Substitutions in a nanobody modelled against a bacterial ArsR/SmtB family transcription factor

Target, an ArsR/SmtB family transcription factor: MLNDNAEARDDAADPLDAIELQEMLLVLGDPVRFKIVKGLARLGEANCTRLDLPVSKSTATHHFQVLRNAGVISTRNEGTARLSTLREREMERRFPGFLKAVLQQQD

Starting nanobody (the binder), numbered sequentially: EVQLVESGGGLVQAGGSLRLSCAASGSISNVRSLGWYRQAPGKQRVVVASIDKYETIEYSNSVKGRFTISRDNAKNTVYLQMNSLKPEDTAVYYCWLLRLDRREYWGQGTQVTVSS

Co-folded model of the target and the binder:
């Protein structure tokens, strides 16, 4: 999902417009961040607990912030929960075919 | 509403194989994810294997190399081939489907028991 409030438009630049492919590869190259992205692709929307990450909560929070700053995910509040989603439409617009190529794997 | 019906569970000796099937009452072609979860006695239900909309196949570490997930979209059926079974694979196995709108569907579960 792009934005939790469809009526609001933010004039701020989309970080995806500024990030180059090489930087995006570094962002997704971290094993924890890759696991976050794969989990969100599978679940659609999730909080940190649902993703069952093999790191501390503070470490996980850092990785979510890195993904958010790069424009890979967006996060909304629902009560006390923070729910994140992949910005799939924006990623496909900025980097056509990238998510599928990176996430699709065969053993 | 989608109904999921598992079959193929049973009792098998360690080292043996089983193939689970899950028949869906609707199309499985355009879903967020589909796959298999299992729940051992006294434990939480956990993912075993999944296929997502990007055709990414994932396995839990405990089953990699032994289990294979597949699907037949024409038959609306999902499979789990389980080889080299161990007693720790004993659990109720659930077929799972997550639609793009995030609606979840679960089968009734099929018991797999692996004797030593």
């Amino acid at each position: 999902m792009l934005n939790d409030n469809a009526e609001a438009r933010d004039d701020a630049a989309d970080p995806l417009d500024a990030i180059e492919l090489q930087e995006m590869l570094l962002v997704l190259g971290d094993p924890v961040r890759f696991k976050i992205v794969k989990g969100l692709a599978r679940l659609g929307e999730a909080n940190c607990t649902r993703l069952d990450l093999p790191v501390s909560k503070s470490t996980a929070t850092h990785h979510f912030q890195v993904l958010r700053n790069a424009g890979v995910i967006s996060t909304r509040n629902e009560g006390t929960a923070r729910l994140s989603t992949l910005r799939e439409r924006e990623m496909e617009r900025r980097f056509p075919g990238f998510l599928k190529a990176v996430l699709q794997q065969q053993d | 509403e989608v109904q999921l019906v598992e079959s193929g569970g049973g009792l098998v000796q360690a080292g043996g194989s089983l193939r689970l099937s899950c028949a869906a009452s609707g199309s499985i072609s355009n879903v967020r994810s589909l796959g298999w979860y299992r729940q051992a006695p006294g434990k939480q239900r956990v993912v075993v294997a999944s296929i997502d909309k990007y055709e990414t196949i994932e396995y839990s570490n405990s089953v990699k190399g032994r289990f294979t997930i597949s699907r037949d979209n024409a038959k609306n059926t999902v499979y789990l081939q389980m080889n080299s079974l161990k007693p720790e694979d004993t659990a109720v196995y659930y077929c799972w489907l997550l639609r793009l709108d995030r609606r979840e569907y679960w089968g009734q579960g099929t018991q797999v028991t692996v004797s030593s």

All structures and binding effects described here were predicted by computation, and none was measured in the laboratory.

(1) E58S, W96K and R102L were expected to weaken binding greatly relative to the starting design, the first incumbent. Binder Glu58 (CDR2) had formed a salt bridge with target Lys38, while in CDR3 Trp96 had rested against target Leu43 and Arg102 had paired with target Glu45. The variant could not be placed reliably. Removing charge pairs while putting a charge beside a leucine may have been too costly, but the effects were not separable.

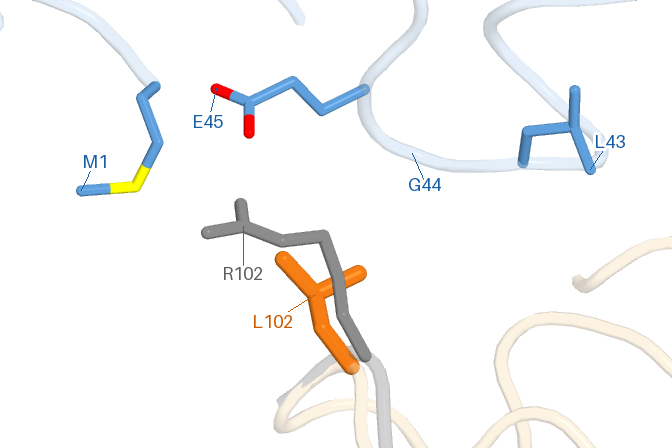
R102L overlaid on the incumbent's pose near target Leu43, Gly44 and Glu45, with the old side chain gray, the new one orange and target residues blue. Each close-up shows one of several predicted models, with close polar atoms joined by dashes; only those that persist from model to model count as bonds in the text.

(2) For S33D with Y54N, predicted affinity fell far below the incumbent's. Ser33 (CDR1) had hydrogen-bonded to the backbone of target Arg42. Tyr54 (CDR2) had lain against target Ala41, Leu99, Lys100 and Leu103 and hydrogen-bonded to target Glu88. No dependable pose emerged, plausibly because asparagine is too small and polar to cover that largely nonpolar helical surface.

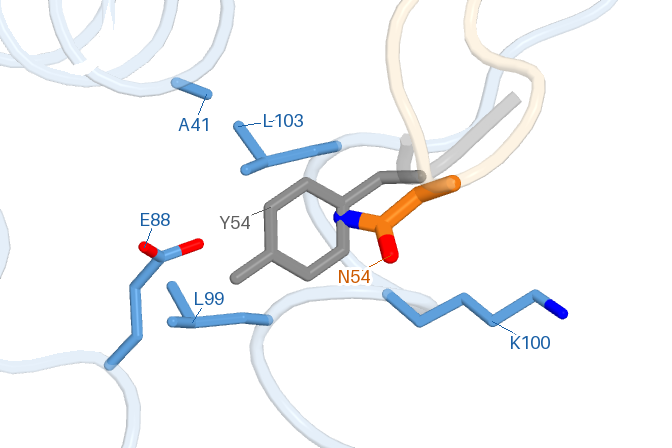
Y54N overlaid on the incumbent's pose among target Ala41, Glu88, Leu99, Lys100 and Leu103.

(3) With Y54H and W96R in place, the binder was predicted to underperform the incumbent by a wide margin, and its position was uncertain. Histidine kept a ring at position 54, but a smaller, more polar one, probably less able to span target Leu99 and Leu103 and reach target Glu88. Arginine also replaced a hydrophobic neighbour of target Leu43 with a charge.

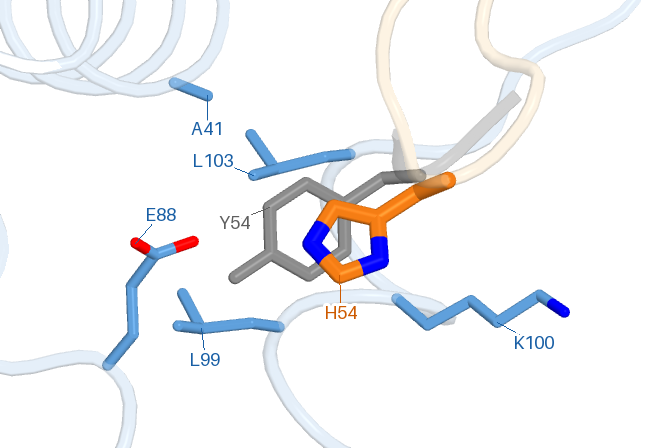
Y54H overlaid on the incumbent's pose near target Glu88, Leu99 and Leu103.

(4) Modelling indicated that S50M and L98V left the interface about as strong as the incumbent's. Met50 (CDR2) lay against target Arg42, which serine had only grazed, and binder Asp52 gained a salt bridge to that arginine. The shorter Val98 (CDR3), however, largely gave up leucine's contact with target Leu43, and Tyr54 lost its hydrogen bond to target Glu88. Gains and losses apparently cancelled, and the incumbent was kept.

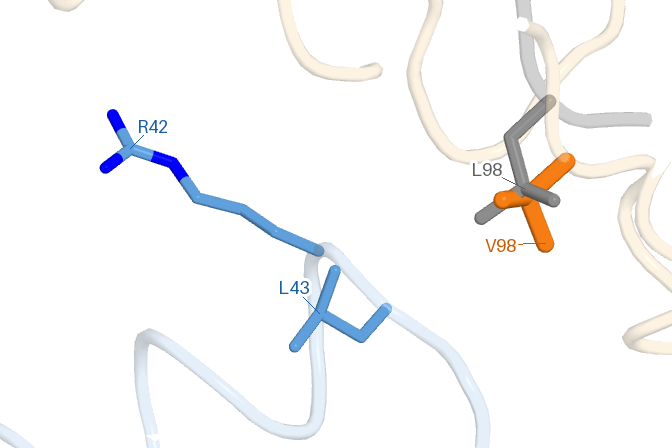
L98V beside target Arg42 and Leu43.

(5) The computed effect of T56A and I57N, both in CDR2, was positive. Thr56 had touched target Leu103 and hydrogen-bonded to its backbone, whereas Ala56 sat against target Gln104. Ile57 had brushed target Gln105, and Asn57 brushed both Gln105 and Asp107. A polar amide may suit this polar terminal loop better than isoleucine, although such light contacts did not clearly explain a gain made despite a lost hydrogen bond. Both substitutions were carried forward in the new incumbent.

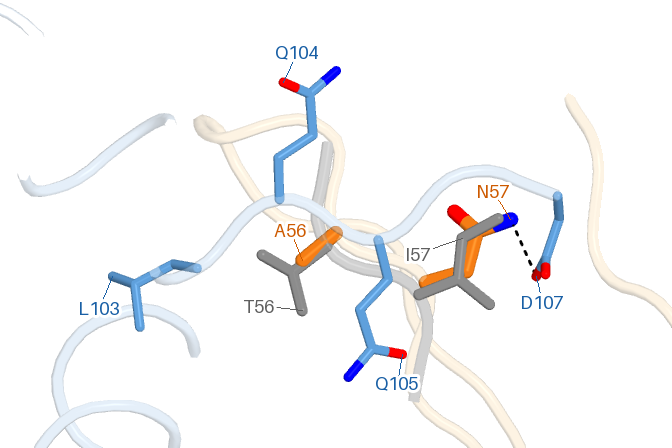
T56A and I57N beside target Leu103, Gln104, Gln105 and Asp107.

(6) S50Y, K53S and L98E sharply weakened predicted binding, and no arrangement of the complex was convincing. Serine could not maintain the salt bridge from Lys53 (CDR2) to target Glu88, and glutamate brought a carboxylate to where Leu98 had met the hydrophobic target Leu43. Tyrosine added considerable bulk near target Arg42. Any of these might have contributed.

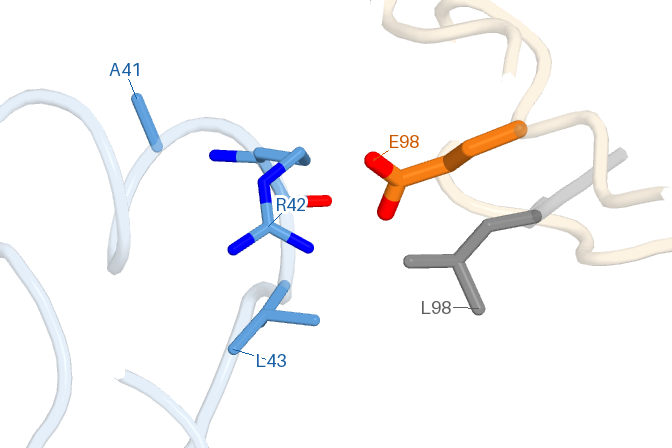
L98E near target Ala41, Arg42 and Leu43.

(7) R32S, Y59R and E104Y were expected to bind much more weakly than the incumbent. Arg32 (CDR1) had hydrogen-bonded to the backbone of target Ala41, run alongside target Arg42, Leu43 and Gly44, and formed a salt bridge with target Glu88. Serine lacks the length and charge to do all this. Tyr59 (CDR2) had touched target Asp107, and Glu104 (CDR3) had paired with target Arg50. The variant's pose remained unresolved.

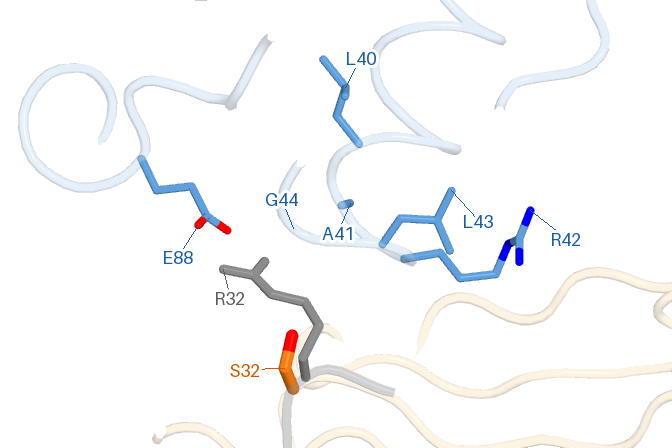
R32S overlaid on the incumbent's pose near target Ala41, Arg42, Leu43, Gly44 and Glu88.

(8) For R32K with L98R, predicted affinity was greatly diminished, and the binder found no well-defined position. Lysine preserved the charge at position 32 but not the branched guanidinium, which may be needed to engage the target's Ala41 backbone and Glu88 together. Alternatively, Arg98 may have been poorly tolerated next to target Leu43 and the like-charged target Arg42.

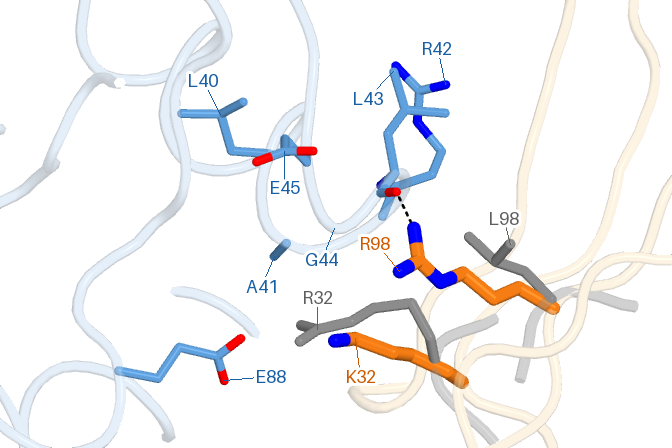
R32K and L98R near target Ala41, Arg42, Leu43 and Glu88.

(9) With K53D, A56L and R102L in place, the binder fell far short of the incumbent in the prediction. Asp53 turned a charge that had attracted target Glu88 into one likely to repel it. Leu56 enlarged the side chain next to target Gln104, and Leu102 could not pair with target Glu45. The charge reversal was a plausible cause, but there was no trustworthy pose in which to check it.

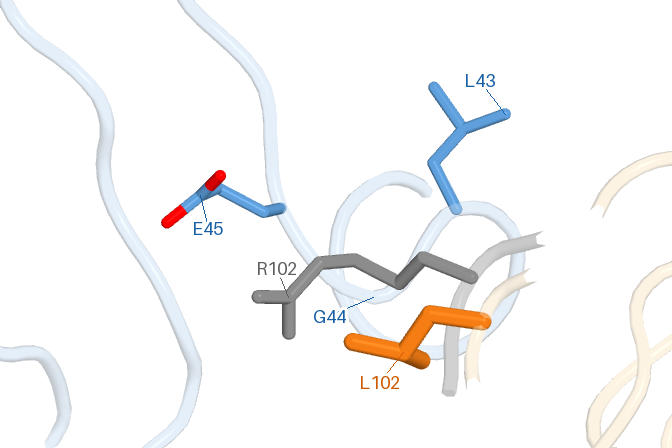
R102L overlaid on the incumbent's pose near target Leu43, Gly44 and Glu45.

(10) Modelling indicated that S50T, E55T and R102G severely weakened the interface, leaving the binding geometry uncertain. In the incumbent, Glu55 (CDR2) had formed a salt bridge with target Lys100 and a hydrogen bond with target Gln104, which the short, neutral threonine was unlikely to reproduce. Thr50 added a branch near target Arg42, and Gly102 removed the side chain facing target Glu45. No single substitution could be blamed.

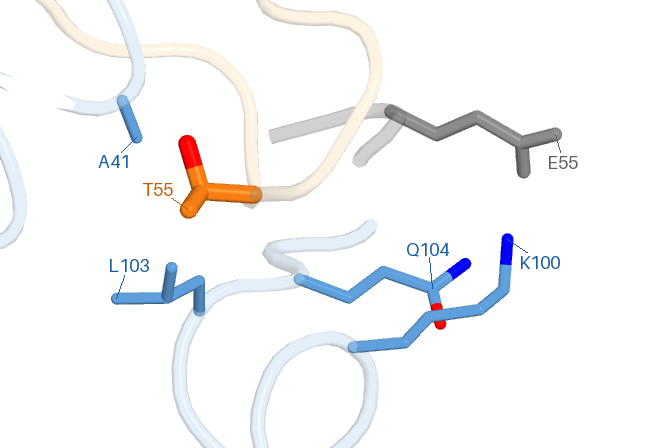
E55T overlaid on the incumbent's pose near target Lys100, Leu103 and Gln104.

(11) The computed effect of K53Y, Y54W and N57P was strongly negative. Neither Tyr53 nor Trp54 could reproduce its predecessor's polar link to target Glu88, and the larger indole may have fitted poorly against target Leu99 and Leu103. Proline could also have distorted CDR2 near the target's terminal loop. These remained inferences, as the variant did not dock convincingly.

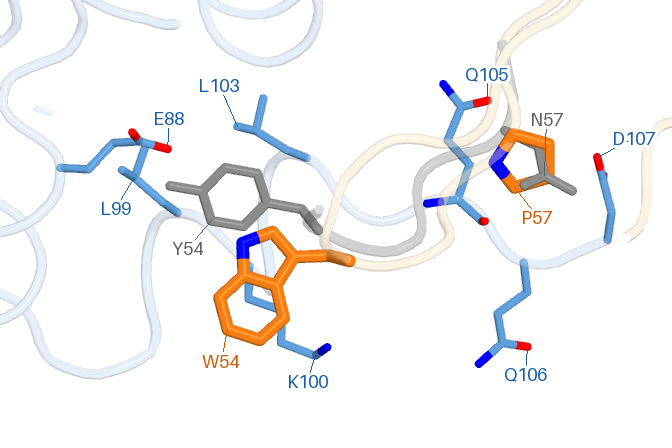
Y54W and N57P overlaid on the incumbent's pose near target Glu88, Leu99, Leu103, Gln105 and Asp107.

(12) R32K, S33T and D52N markedly weakened predicted binding and gave no reliable complex. Each was chemically conservative. Lys32 again lacked the guanidinium, Thr33 added a methyl group where serine had bonded to the backbone of target Arg42, and Asn52 (CDR2) neutralized an aspartate that had only skimmed target Ala41 and Arg42. The result suggested that CDR1 needed a precise fit, without establishing it.

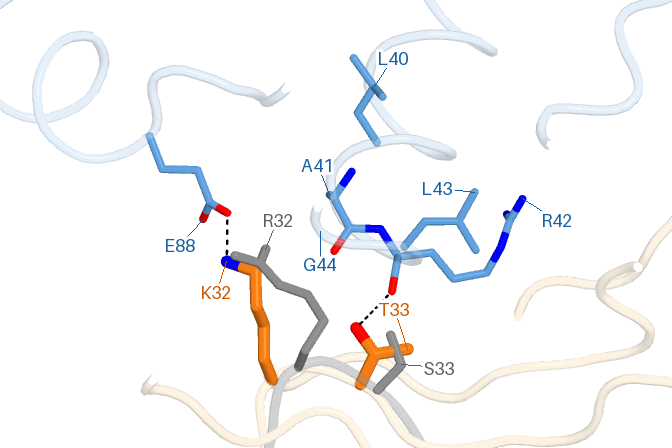
R32K and S33T near target Ala41, Arg42, Leu43, Gly44 and Glu88.

(13) S50F and E55L were expected to impair binding substantially. Leucine could form neither of Glu55's polar links, to target Lys100 and Gln104, and phenylalanine put a rigid ring where serine had scarcely reached target Arg42. The pose was indeterminate. Since the variant with the flexible Met50 had held level, any penalty at position 50 probably reflected shape more than hydrophobicity.

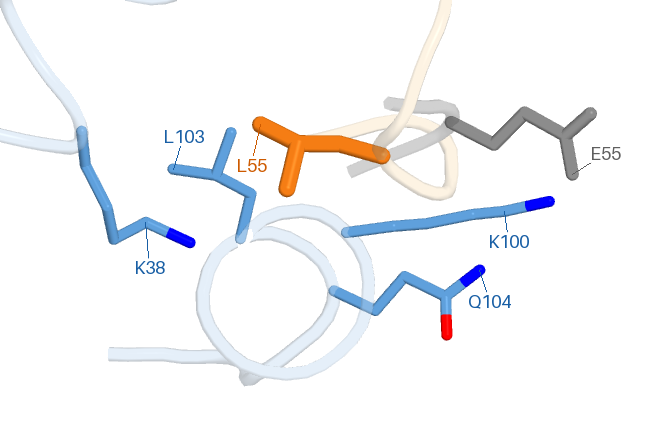
E55L near target Lys38, Lys100, Leu103 and Gln104.

(14) For R32M with Y54A, predicted affinity dropped steeply, and no credible binding mode remained. Methionine kept much of arginine's length but not its charge or hydrogen-bond donors, while alanine removed the ring that had covered target Leu99 and Leu103. Both original residues had bonded to target Glu88, so the pair probably stripped out the centre of the interface.

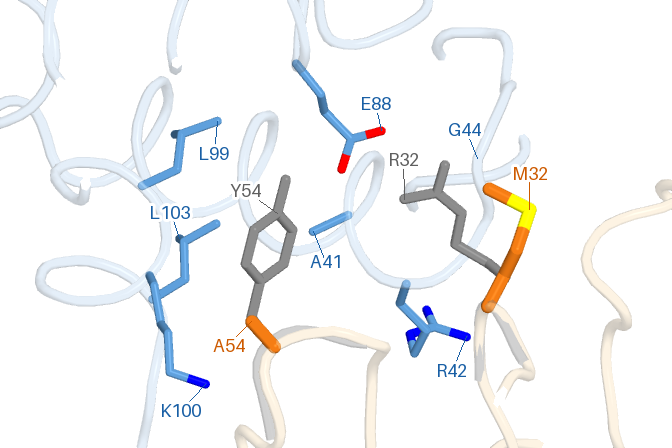
R32M and Y54A overlaid on the incumbent's pose near target Ala41, Glu88, Leu99 and Leu103.

(15) With R32D, W96L and L98W in place, the binder was predicted to trail the incumbent badly and could not be positioned with confidence. Asp32 placed a short, negative side chain where arginine had paired with target Glu88, making repulsion likely. Exchanging tryptophan and leucine in CDR3 preserved hydrophobicity beside target Leu43 but moved the bulk, with an effect that could not be isolated.

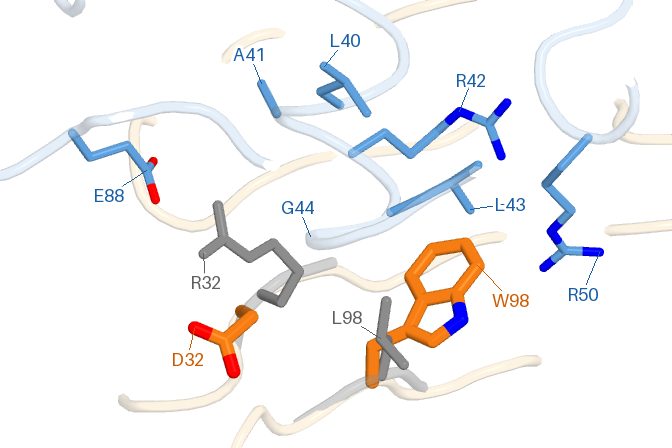
R32D and L98W overlaid on the incumbent's pose near target Ala41, Arg42, Leu43 and Glu88.

(16) Modelling indicated that L34V, R102G and R103K strengthened the interface. Positions 34 (CDR1) and 103 (CDR3) made no persistent target contact before or after, and Gly102 gave up arginine's contact with target Gly44 and its salt bridge to target Glu45. The contacts therefore did not explain the gain, which may have come from altered loop conformation. The salt bridge was evidently dispensable here, pointing to the other substitutions in variant 10 as its likelier problem. This variant became the incumbent.

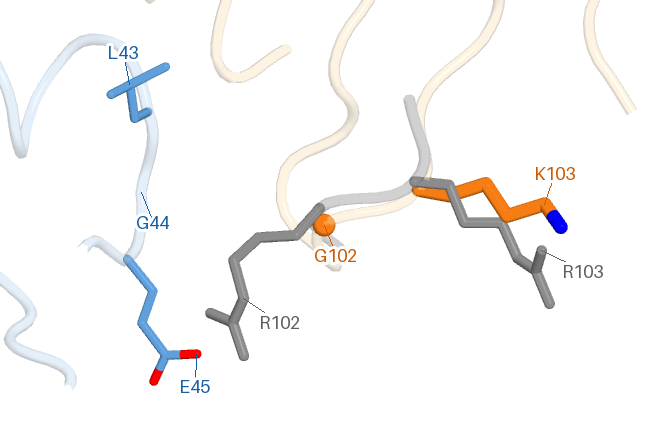
R102G and R103K near target Leu43, Gly44 and Glu45.

(17) The computed effect of D52N and K53I was negative. Asn52 gained a hydrogen bond to the backbone of target Leu103, but Ile53 hardly reached target Glu88, with which lysine had formed a salt bridge. Binder Tyr37 and Val47 newly engaged target Arg42, while Tyr54 lost contact with target Leu99, Arg32 with target Leu43, and Glu58 lost its salt bridge to target Lys38. The new contacts apparently did not compensate.

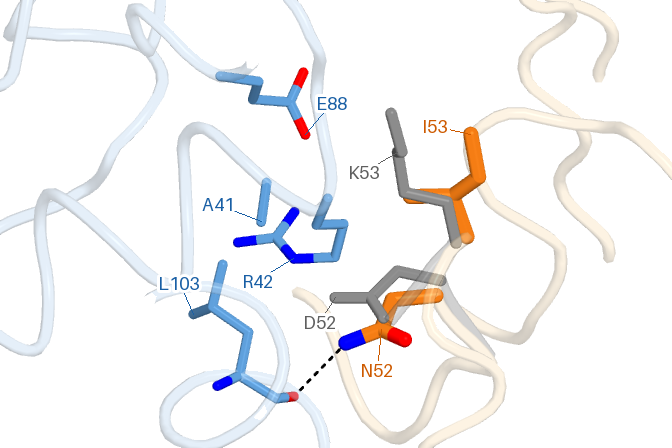
D52N and K53I near target Ala41, Arg42, Glu88 and Leu103.

(18) S50D, D52I and N57Y greatly weakened predicted binding. Asp50 formed a new salt bridge with target Arg42, and Ile52 pressed against target Ala41 and Arg42, which aspartate had only grazed. Tyr57 made no lasting contact, whereas the incumbent's Asn57 had rested against target Gln106. These changes did not readily account for so large a decline, although the cost of shielding Asp50 from water may have contributed.

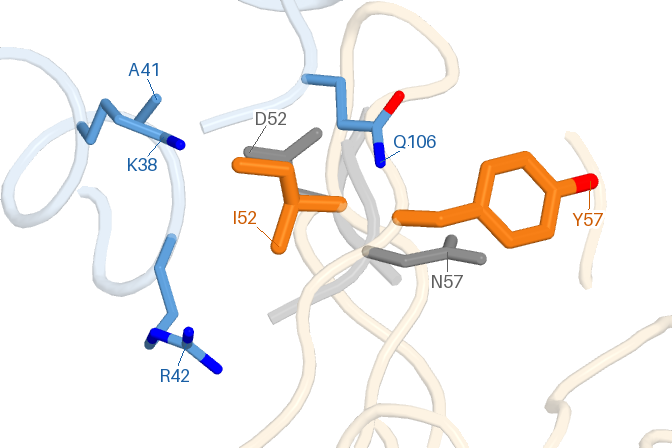
D52I and N57Y near target Lys38, Ala41, Arg42 and Gln106.

(19) S33D and E55S were expected to weaken binding severely, and the complex was again poorly defined. In this incumbent Glu55 only brushed target Gln104, whereas Ser33 still hydrogen-bonded to the backbone of target Arg42. Suspicion thus fell on Asp33, also present in variant 2, whose carboxylate cannot donate a hydrogen bond as a hydroxyl can. It was never tested alone.

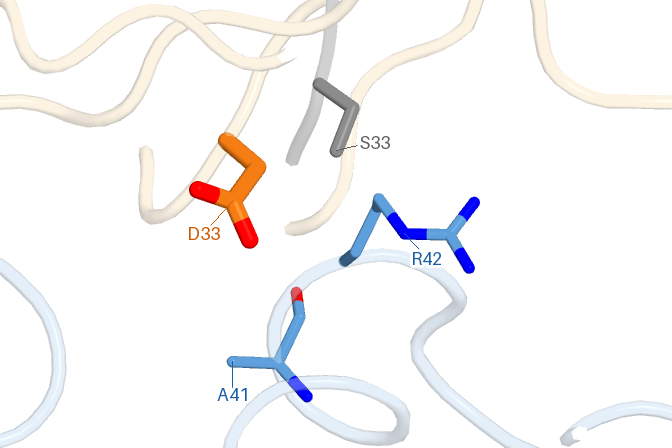
S33D beside target Ala41 and Arg42.

The best design was variant 16, carrying L34V, T56A, I57N, R102G and R103K. Its predicted binding was far better than that of the starting design, and its interface was modelled with moderate confidence.

Final nanobody: EVQLVESGGGLVQAGGSLRLSCAASGSISNVRSVGWYRQAPGKQRVVVASIDKYEANEYSNSVKGRFTISRDNAKNTVYLQMNSLKPEDTAVYYCWLLRLDGKEYWGQGTQVTVSS

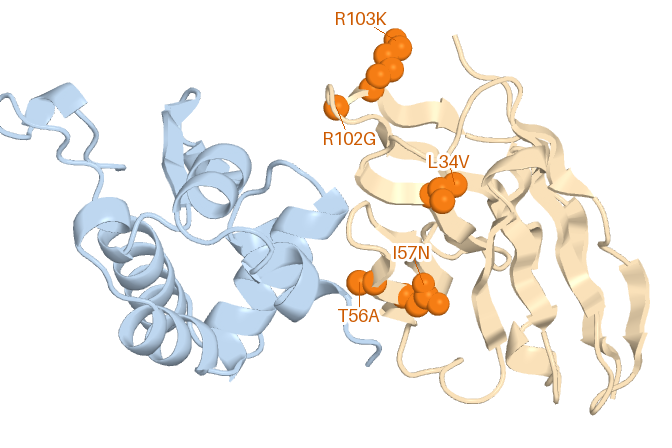
The final complex, with the target pale blue, the binder pale orange and side chains differing from the start as orange spheres.

The predictions favored a binder organized around target Glu88 and the neighbouring helical surfaces. Position 32 suited an arginine able to reach both Glu88 and the backbone of target Ala41, and position 33 a small hydroxyl residue against the backbone of target Arg42. Position 53 suited a positive charge for Glu88, and position 54 a tyrosine that bonded to Glu88 while covering target Ala41, Leu99, Lys100 and Leu103. Around this core, the best design kept an aliphatic Leu98 against target Leu43 and an acidic Glu58 opposite target Lys38, although Glu58 also lay near the like-charged target Asp107. A small residue at 56 with a polar amide at 57 was favored beside the target's terminal loop.

The predictions disfavored variants that replaced Arg32, Ser33, Lys53, Tyr54 or Glu55, even conservatively, put charges at 96 or 98 beside target Leu43, or placed aromatic rings at 50. Added contacts with target Arg42 brought no net gain, and the salt bridge to target Glu45 was not required. Because every variant combined substitutions, these preferences were inferred from groups of changes and were not established for any single residue.